Sequence replacements in a nanobody against 30S ribosomal protein S14

The target is 30S ribosomal protein S14 from Bifidobacterium callimiconis, possibly a single domain of it.

Target sequence: MTWEKSNEEYQNTVSTFPFTLRNGDSFPNNMSDDGGKSTLYAEGWGQDQAYFYWECSTERYILDNHQTDSAGTQEALNDLRKMTETNWYKTYIEDPDNNFVNDVITPAGLGDVSMLQEFYQSDCIWYRKINNIN

Starting nanobody sequence: QVQLQESGGGLVQSGGSLRLSCAASRNSAGSNITGWYRQAPGNQRELVASILFRNMMKYVDSVKGRFTISRDIAENTVYLQMNSLNPEDTAVYYCKGYSLRDGRVDEYWGKGTQVTVSS

All structures and outcomes described here are computed, not measured, and no experiment has tested them. Residues are numbered sequentially along each chain.

The first step combines F53L in CDR2 with K96T and V105E in CDR3. In the starting nanobody, F53 lies against the target's V104, M115, E118 and F119, and its backbone hydrogen-bonds to D123. K96 only grazes D34 and G35, while V105 covers I125 and K129. When F53L, K96T and V105E are introduced together, the complex with the target is predicted to be much weaker, and the parent sequence stays as it was. The variant's placement is too uncertain for its contacts to be read. One plausible factor is the loss of nonpolar surface at 53 and 105, but the three replacements cannot be separated.

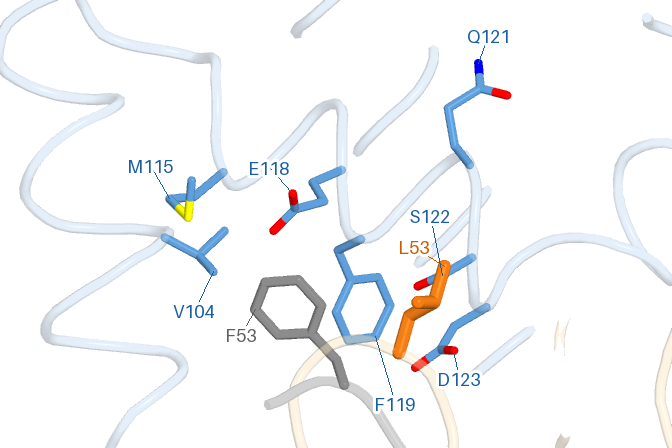
F53L, with the old side chain in gray, the new one in orange and target residues including V104, M115, E118 and F119 in blue, the variant being laid onto the earlier design's pose. Only one of the repeated predictions is pictured each time, with dashes for its possible hydrogen bonds; a bond that most other predictions lack is treated as absent in the text.

The second step pairs S50G in CDR2 with D102E in CDR3. S50 sits at the edge of the target's W45 with little contact, and D102 has no lasting partner. After S50G and D102E, the binder is expected to show parity in affinity with the parent sequence, which is kept. Neither new residue holds a steady contact. F53 shifts towards F52, E55 and D123, while the M57 backbone pairing with E94 and the K58 hydrogen bond to the backbone of E43 are lost. The likely reason for the small effect is that both sites contributed little to begin with.

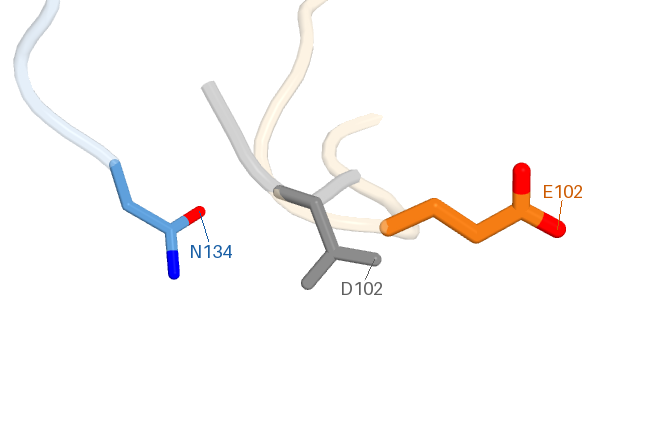
D102E, shown with the target's N134.

The third step makes three replacements: M57Q and K58N in CDR2, and E107Y in CDR3. M57 pairs backbone to backbone with the target's E94. The K58 side chain hydrogen-bonds to the backbone of E43, lies against W45 and D48, and forms a salt bridge with D48. E107 rests against D34, a residue of the same charge. The M57Q, K58N, E107Y variant binds the target worse, probably, and is not carried forward. Its pose is not reliable enough to list contacts. Asparagine is uncharged and cannot keep the salt bridge to D48, which may account for part of the loss.

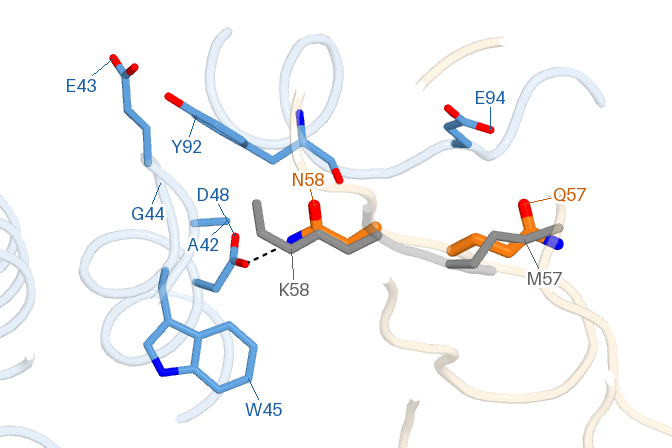
K58N and M57Q, shown with target residues including E43, W45, D48 and E94.

The fourth step is a single replacement in CDR3, D102F, at a position with no steady target contact in the parent sequence. Following D102F, the complex with the target is predicted to be far less stable, and the parent sequence is retained. The new phenylalanine has no dependable placement, so the contacts do not explain the result. A large, greasy side chain may simply be unwelcome where a small acidic one had no partner.

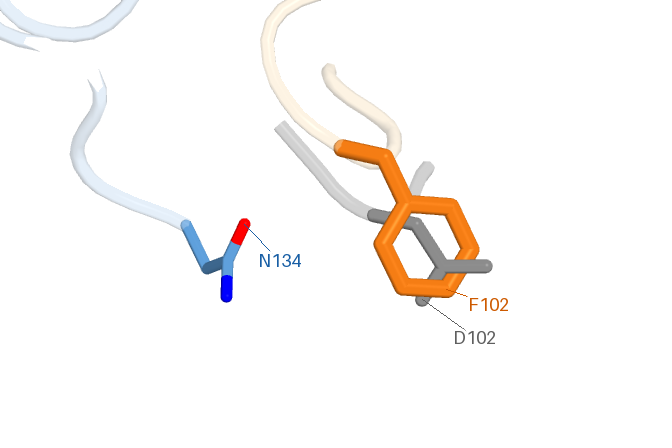
D102F, shown with the target's N134.

The fifth step brings together L52D in CDR2 and D102S and E107H in CDR3. L52 lies on the target's F52, D102 remains without a steady partner, and E107 is still beside D34. When L52D, D102S and E107H are introduced, the complex with the target is predicted to be much weaker; the parent sequence does not change. Again, no trustworthy pose emerges. Aspartate offers F52 far less nonpolar surface than leucine does, a possible contributor, though the step does not isolate it.

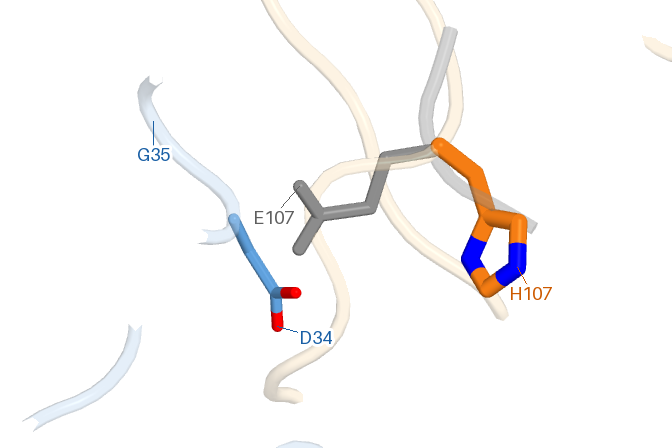
E107H, shown with the target's D34 and G35, the variant being laid onto the earlier design's pose.

The sixth step is R54K in CDR2. R54 lies along the target's M115. After R54K, the binder is expected to show parity in affinity with the parent sequence, which stays in place. K54 leaves M115 and instead forms a salt bridge with D103. One contact appears to be exchanged for another, with the positive charge preserved.

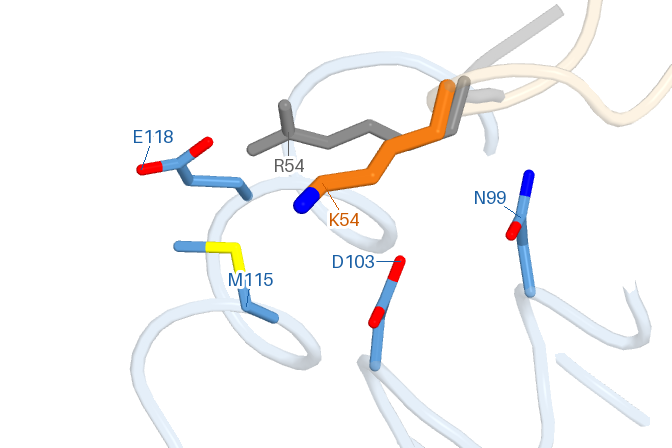
R54K, shown with the target's N99, D103, M115 and E118.

The seventh step is S50R, again at the CDR2 position that only brushes the target's W45. The S50R variant binds the target about equally, probably, and is not adopted. R50 now lies against W45. Elsewhere, K96 gains a hydrogen bond to the backbone of D34 and L100 reaches R128, but V60 loses A42. The extra contacts bring no predicted benefit, perhaps because W45 offers the arginine no opposite charge.

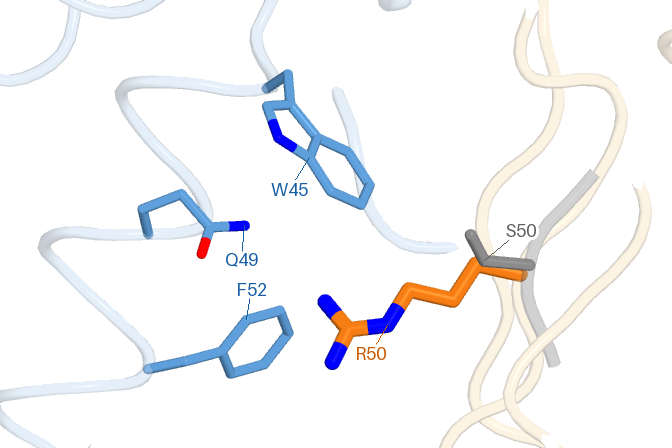
S50R, shown with the target's W45, Q49 and F52.

The eighth step combines M56I and K58R in CDR2 with V105I in CDR3. M56 touches the target's I93, D95 and F100; K58 holds D48 and the backbone of E43; V105 covers I125 and K129. Following M56I, K58R and V105I, the complex with the target is predicted to be more stable, and all three replacements enter the parent sequence. I56 keeps D95 and F100 but loses I93. R58 retains the salt bridge to D48 and the hydrogen bond to E43, exchanging W45 for Y92. I105 keeps both of its contacts, and L100 gains N134. The replacements preserve charge at 58 and nonpolar character at 56 and 105, which may be why they are accepted; their separate contributions are unknown.

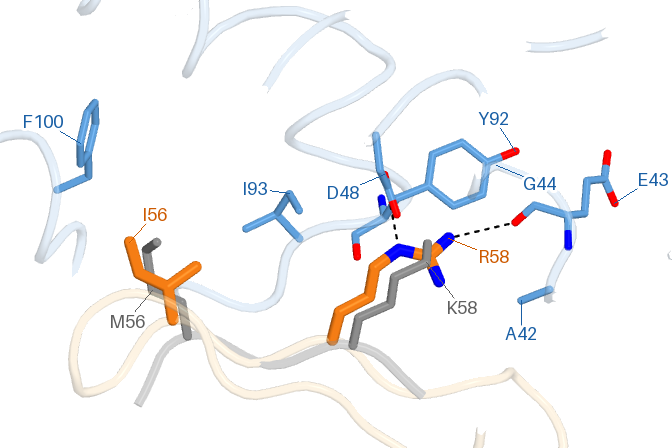
K58R and M56I, shown with target residues including E43, D48, Y92 and F100.

The ninth step pairs F53D in CDR2 with K96P in CDR3. In the current parent sequence, F53 contacts the target's V104, E118 and F119 and its backbone hydrogen-bonds to D123. K96 forms a salt bridge with D34 and hydrogen-bonds to that residue's backbone. When F53D and K96P are introduced, the complex with the target is predicted to be much weaker, so neither is kept. D53 retains only F119, and P96 has no steady contact. Replacing an aromatic ring with a negative charge near E118 and D123 is a likely source of trouble, as is losing the lysine's charge beside D34.

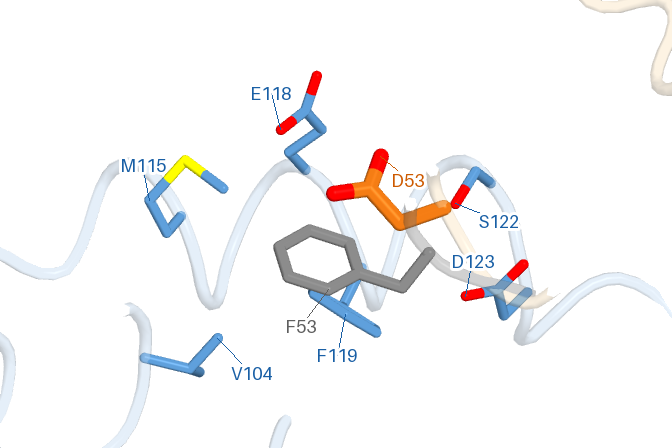
F53D, shown with target residues including V104, E118, F119 and D123.

The tenth step changes two CDR2 residues, R54L and M57A. R54 touches the target's M115 and forms a salt bridge with E118, while M57 pairs backbone to backbone with E94. After R54L and M57A, the binder is expected to show a large gain in affinity over the parent sequence, and both are carried forward. L54 packs against N99 and hydrogen-bonds to it through its backbone. A57 keeps the pairing with E94. L47 also gains Y41, and both S50 and R58 gain W45. A less bulky residue at 57 may let this strand settle more closely, but the contacts do not fully explain the size of the gain or divide it between the two replacements.

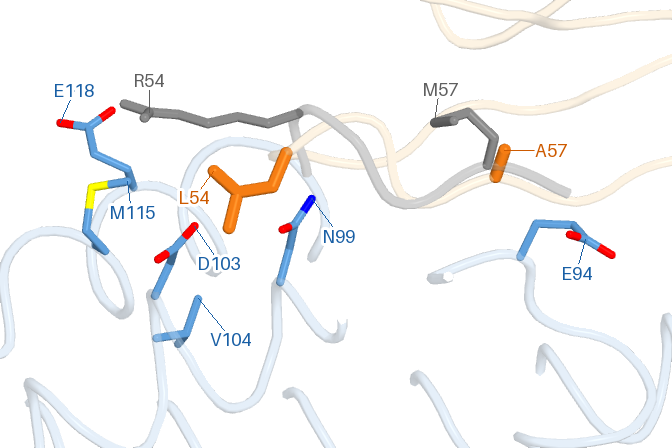
R54L and M57A, shown with target residues including E94, N99, M115 and E118.

The eleventh step is S50G alone, now that S50 packs on the target's W45. The S50G variant binds the target about equally, probably, and the parent sequence is unchanged. G50 loses W45, and contacts from L47 to Y41 and from R58 to Y92 also disappear. L100 gains R128 and K129, and I105 gains D34. These gains may offset the losses.

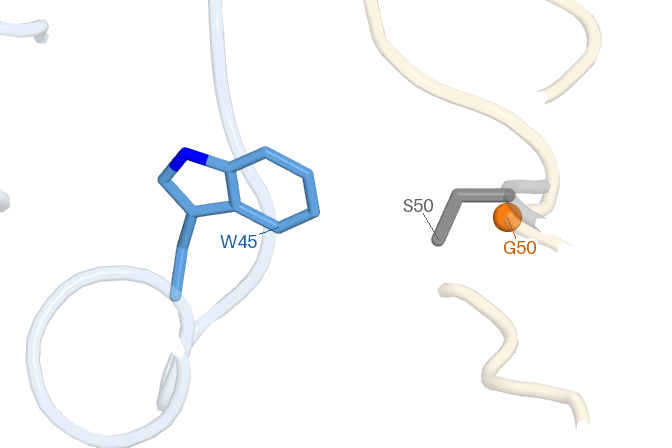
S50G, shown with the target's W45.

The twelfth step joins Y59E in CDR2 to I105T in CDR3. Y59 lies on the target's E94, and I105 on I125 and K129. Following Y59E and I105T, the complex with the target is predicted to be less stable, and neither replacement is kept. E59 places a negative charge near E94, and T105 keeps K129 but loses I125. Charge repulsion and reduced nonpolar contact are both reasonable explanations, and this step cannot rank them.

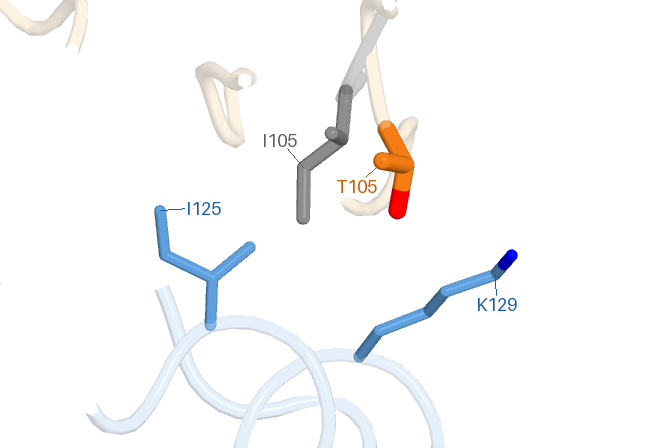
I105T, shown with the target's I125 and K129.

The thirteenth step combines A57I in CDR2 with Y98F in CDR3. A57 pairs through its backbone with the target's E94. Y98 hydrogen-bonds to the backbone of S122 and packs on I125. When A57I and Y98F are introduced, the complex with the target is predicted to be much weaker, and the parent sequence stands. I57 preserves the E94 pairing and F98 still covers I125, but the S122 hydrogen bond is gone. Contacts from L47 to Y41, S50 to W45 and L54 to N99 are lost as well. The bulkier residue at 57 may disturb its neighbors, although the pair leaves the cause open.

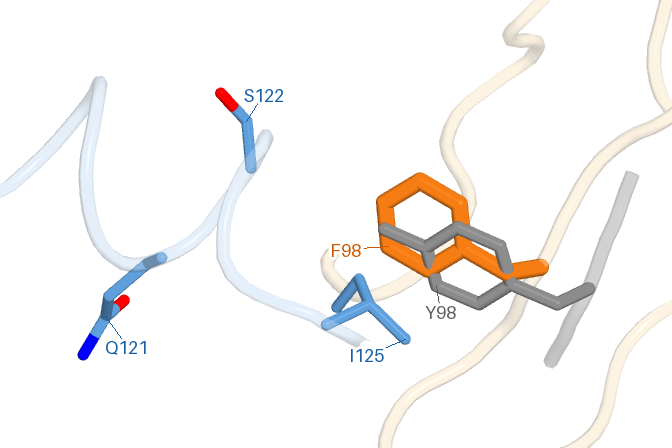
Y98F, shown with the target's Q121, S122 and I125.

The fourteenth step makes two adjacent CDR2 replacements, I56R and A57V. I56 packs on the target's D95 and F100; A57 keeps its backbone pairing with E94. The I56R, A57V variant binds the target worse, probably, and is set aside. This happens even though R56 forms salt bridges with E55 and D123 and touches several more residues, while V57 keeps the pairing. L54, however, loses both its contacts with N99. The added charge contacts evidently do not compensate in the prediction, possibly because a nonpolar residue suits position 56 better.

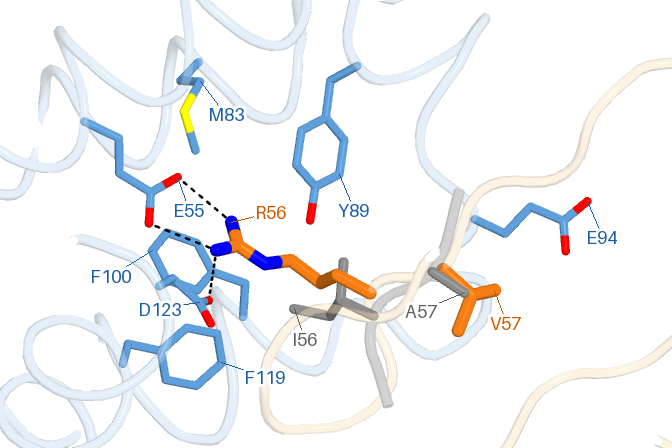
I56R and A57V, shown with target residues including E55, E94, F100 and D123.

The fifteenth step is L52R in CDR2. L52 now lies against the target's F52, F119 and D123. Following L52R, the complex with the target is predicted to be more stable, and R52 joins the parent sequence. It keeps all three contacts and adds salt bridges with E55 and D123. Since this is a single replacement, the gain can be assigned to it, and opposite charge is the likely reason.

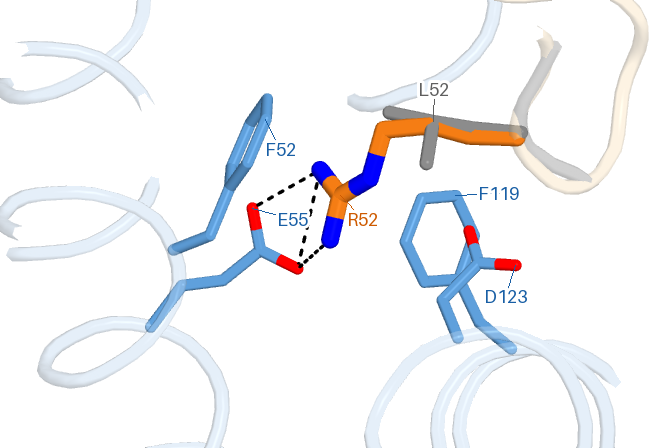
L52R, shown with the target's F52, E55, F119 and D123.

The sixteenth step changes two CDR3 residues, Y98M and E107N. Y98 now touches only the target's I125, and E107 still sits beside the like-charged D34. When Y98M and E107N are introduced, the complex with the target is predicted to be tighter, and both replacements are carried forward. M98 packs on I125 and D34, while N107 hydrogen-bonds to D34. Removing the like-charge clash at 107 probably helps, though the contribution of M98 is not isolated.

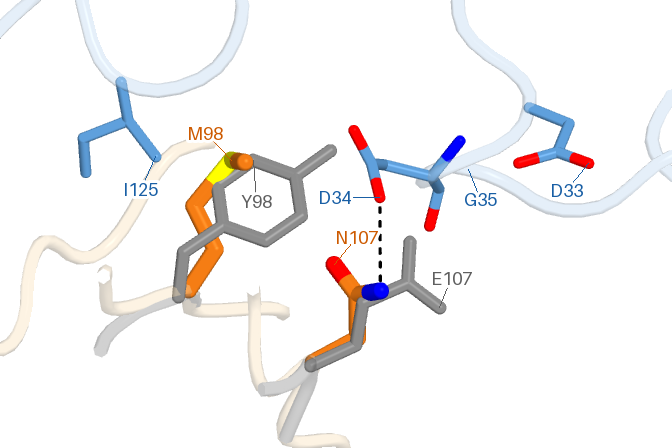
E107N and Y98M, shown with the target's D33, D34, G35 and I125.

The seventeenth step is M98V with L100M, both in CDR3. M98 touches the target's D34 and I125, and L100 packs on R128 and K129. After M98V and L100M, the binder is expected to show parity in affinity with the parent sequence, which is retained. V98 loses D34, whereas M100 adds I125 and N134. One nonpolar residue replaces another at each site, which may explain the balance.

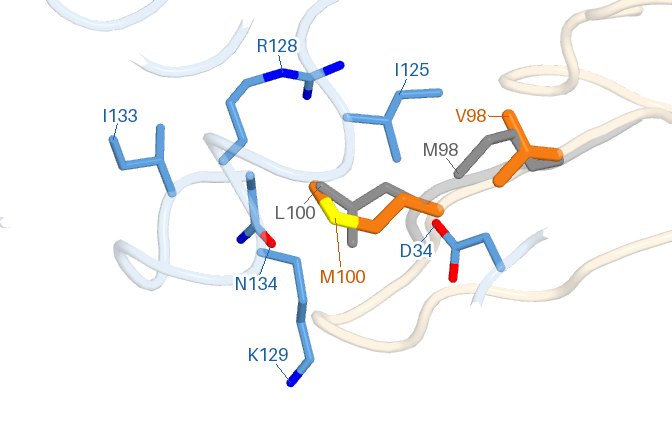
L100M and M98V, shown with target residues including D34, I125, R128 and K129.

The best design overall is the parent sequence from the sixteenth step, predicted to bind far better than the starting nanobody. It carries L52R, R54L, M56I, M57A, K58R, Y98M, V105I and E107N.

Final nanobody sequence: QVQLQESGGGLVQSGGSLRLSCAASRNSAGSNITGWYRQAPGNQRELVASIRFLNIARYVDSVKGRFTISRDIAENTVYLQMNSLNPEDTAVYYCKGMSLRDGRIDNYWGKGTQVTVSS

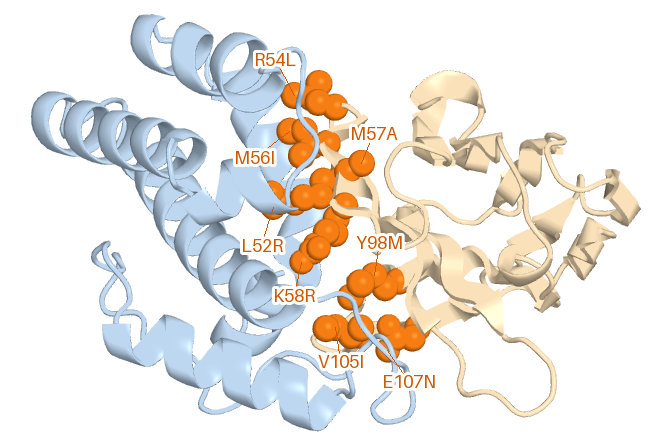
The whole final complex, with the target in pale blue, the binder in pale orange and the side chains that differ from the start as orange spheres.

For this target, the predictions favor a CDR2 that combines positive charge, nonpolar surface and close backbone pairing. Position 52 favors arginine, facing the target's E55 and D123. Position 58 favors a long, positively charged side chain for D48. Position 53 appears to need its phenylalanine over M115 and F119, since leucine and aspartate appear only in much weaker combinations. Leucine at 54 and isoleucine at 56 belong to the best design. Alanine at 57 keeps the E94 pairing; glutamine, isoleucine and valine there all accompany losses, but never alone. Glutamate at 59 is best avoided near E94.

In CDR3, position 105 favors a nonpolar residue against I125, and position 107 favors asparagine, which is neutral and can hydrogen-bond to D34. Lysine at 96 suits the same acidic residue. Position 98 accepts methionine, with valine about equal when paired with L100M. Position 50 tolerates serine, glycine or arginine. Position 102 makes no steady contact, yet phenylalanine there is predicted to be very harmful, so a site without contacts is not necessarily free to change. In the framework, R45 and L47 pair with the backbone of L40 and were never varied, which makes them sensible to keep but leaves their importance untested.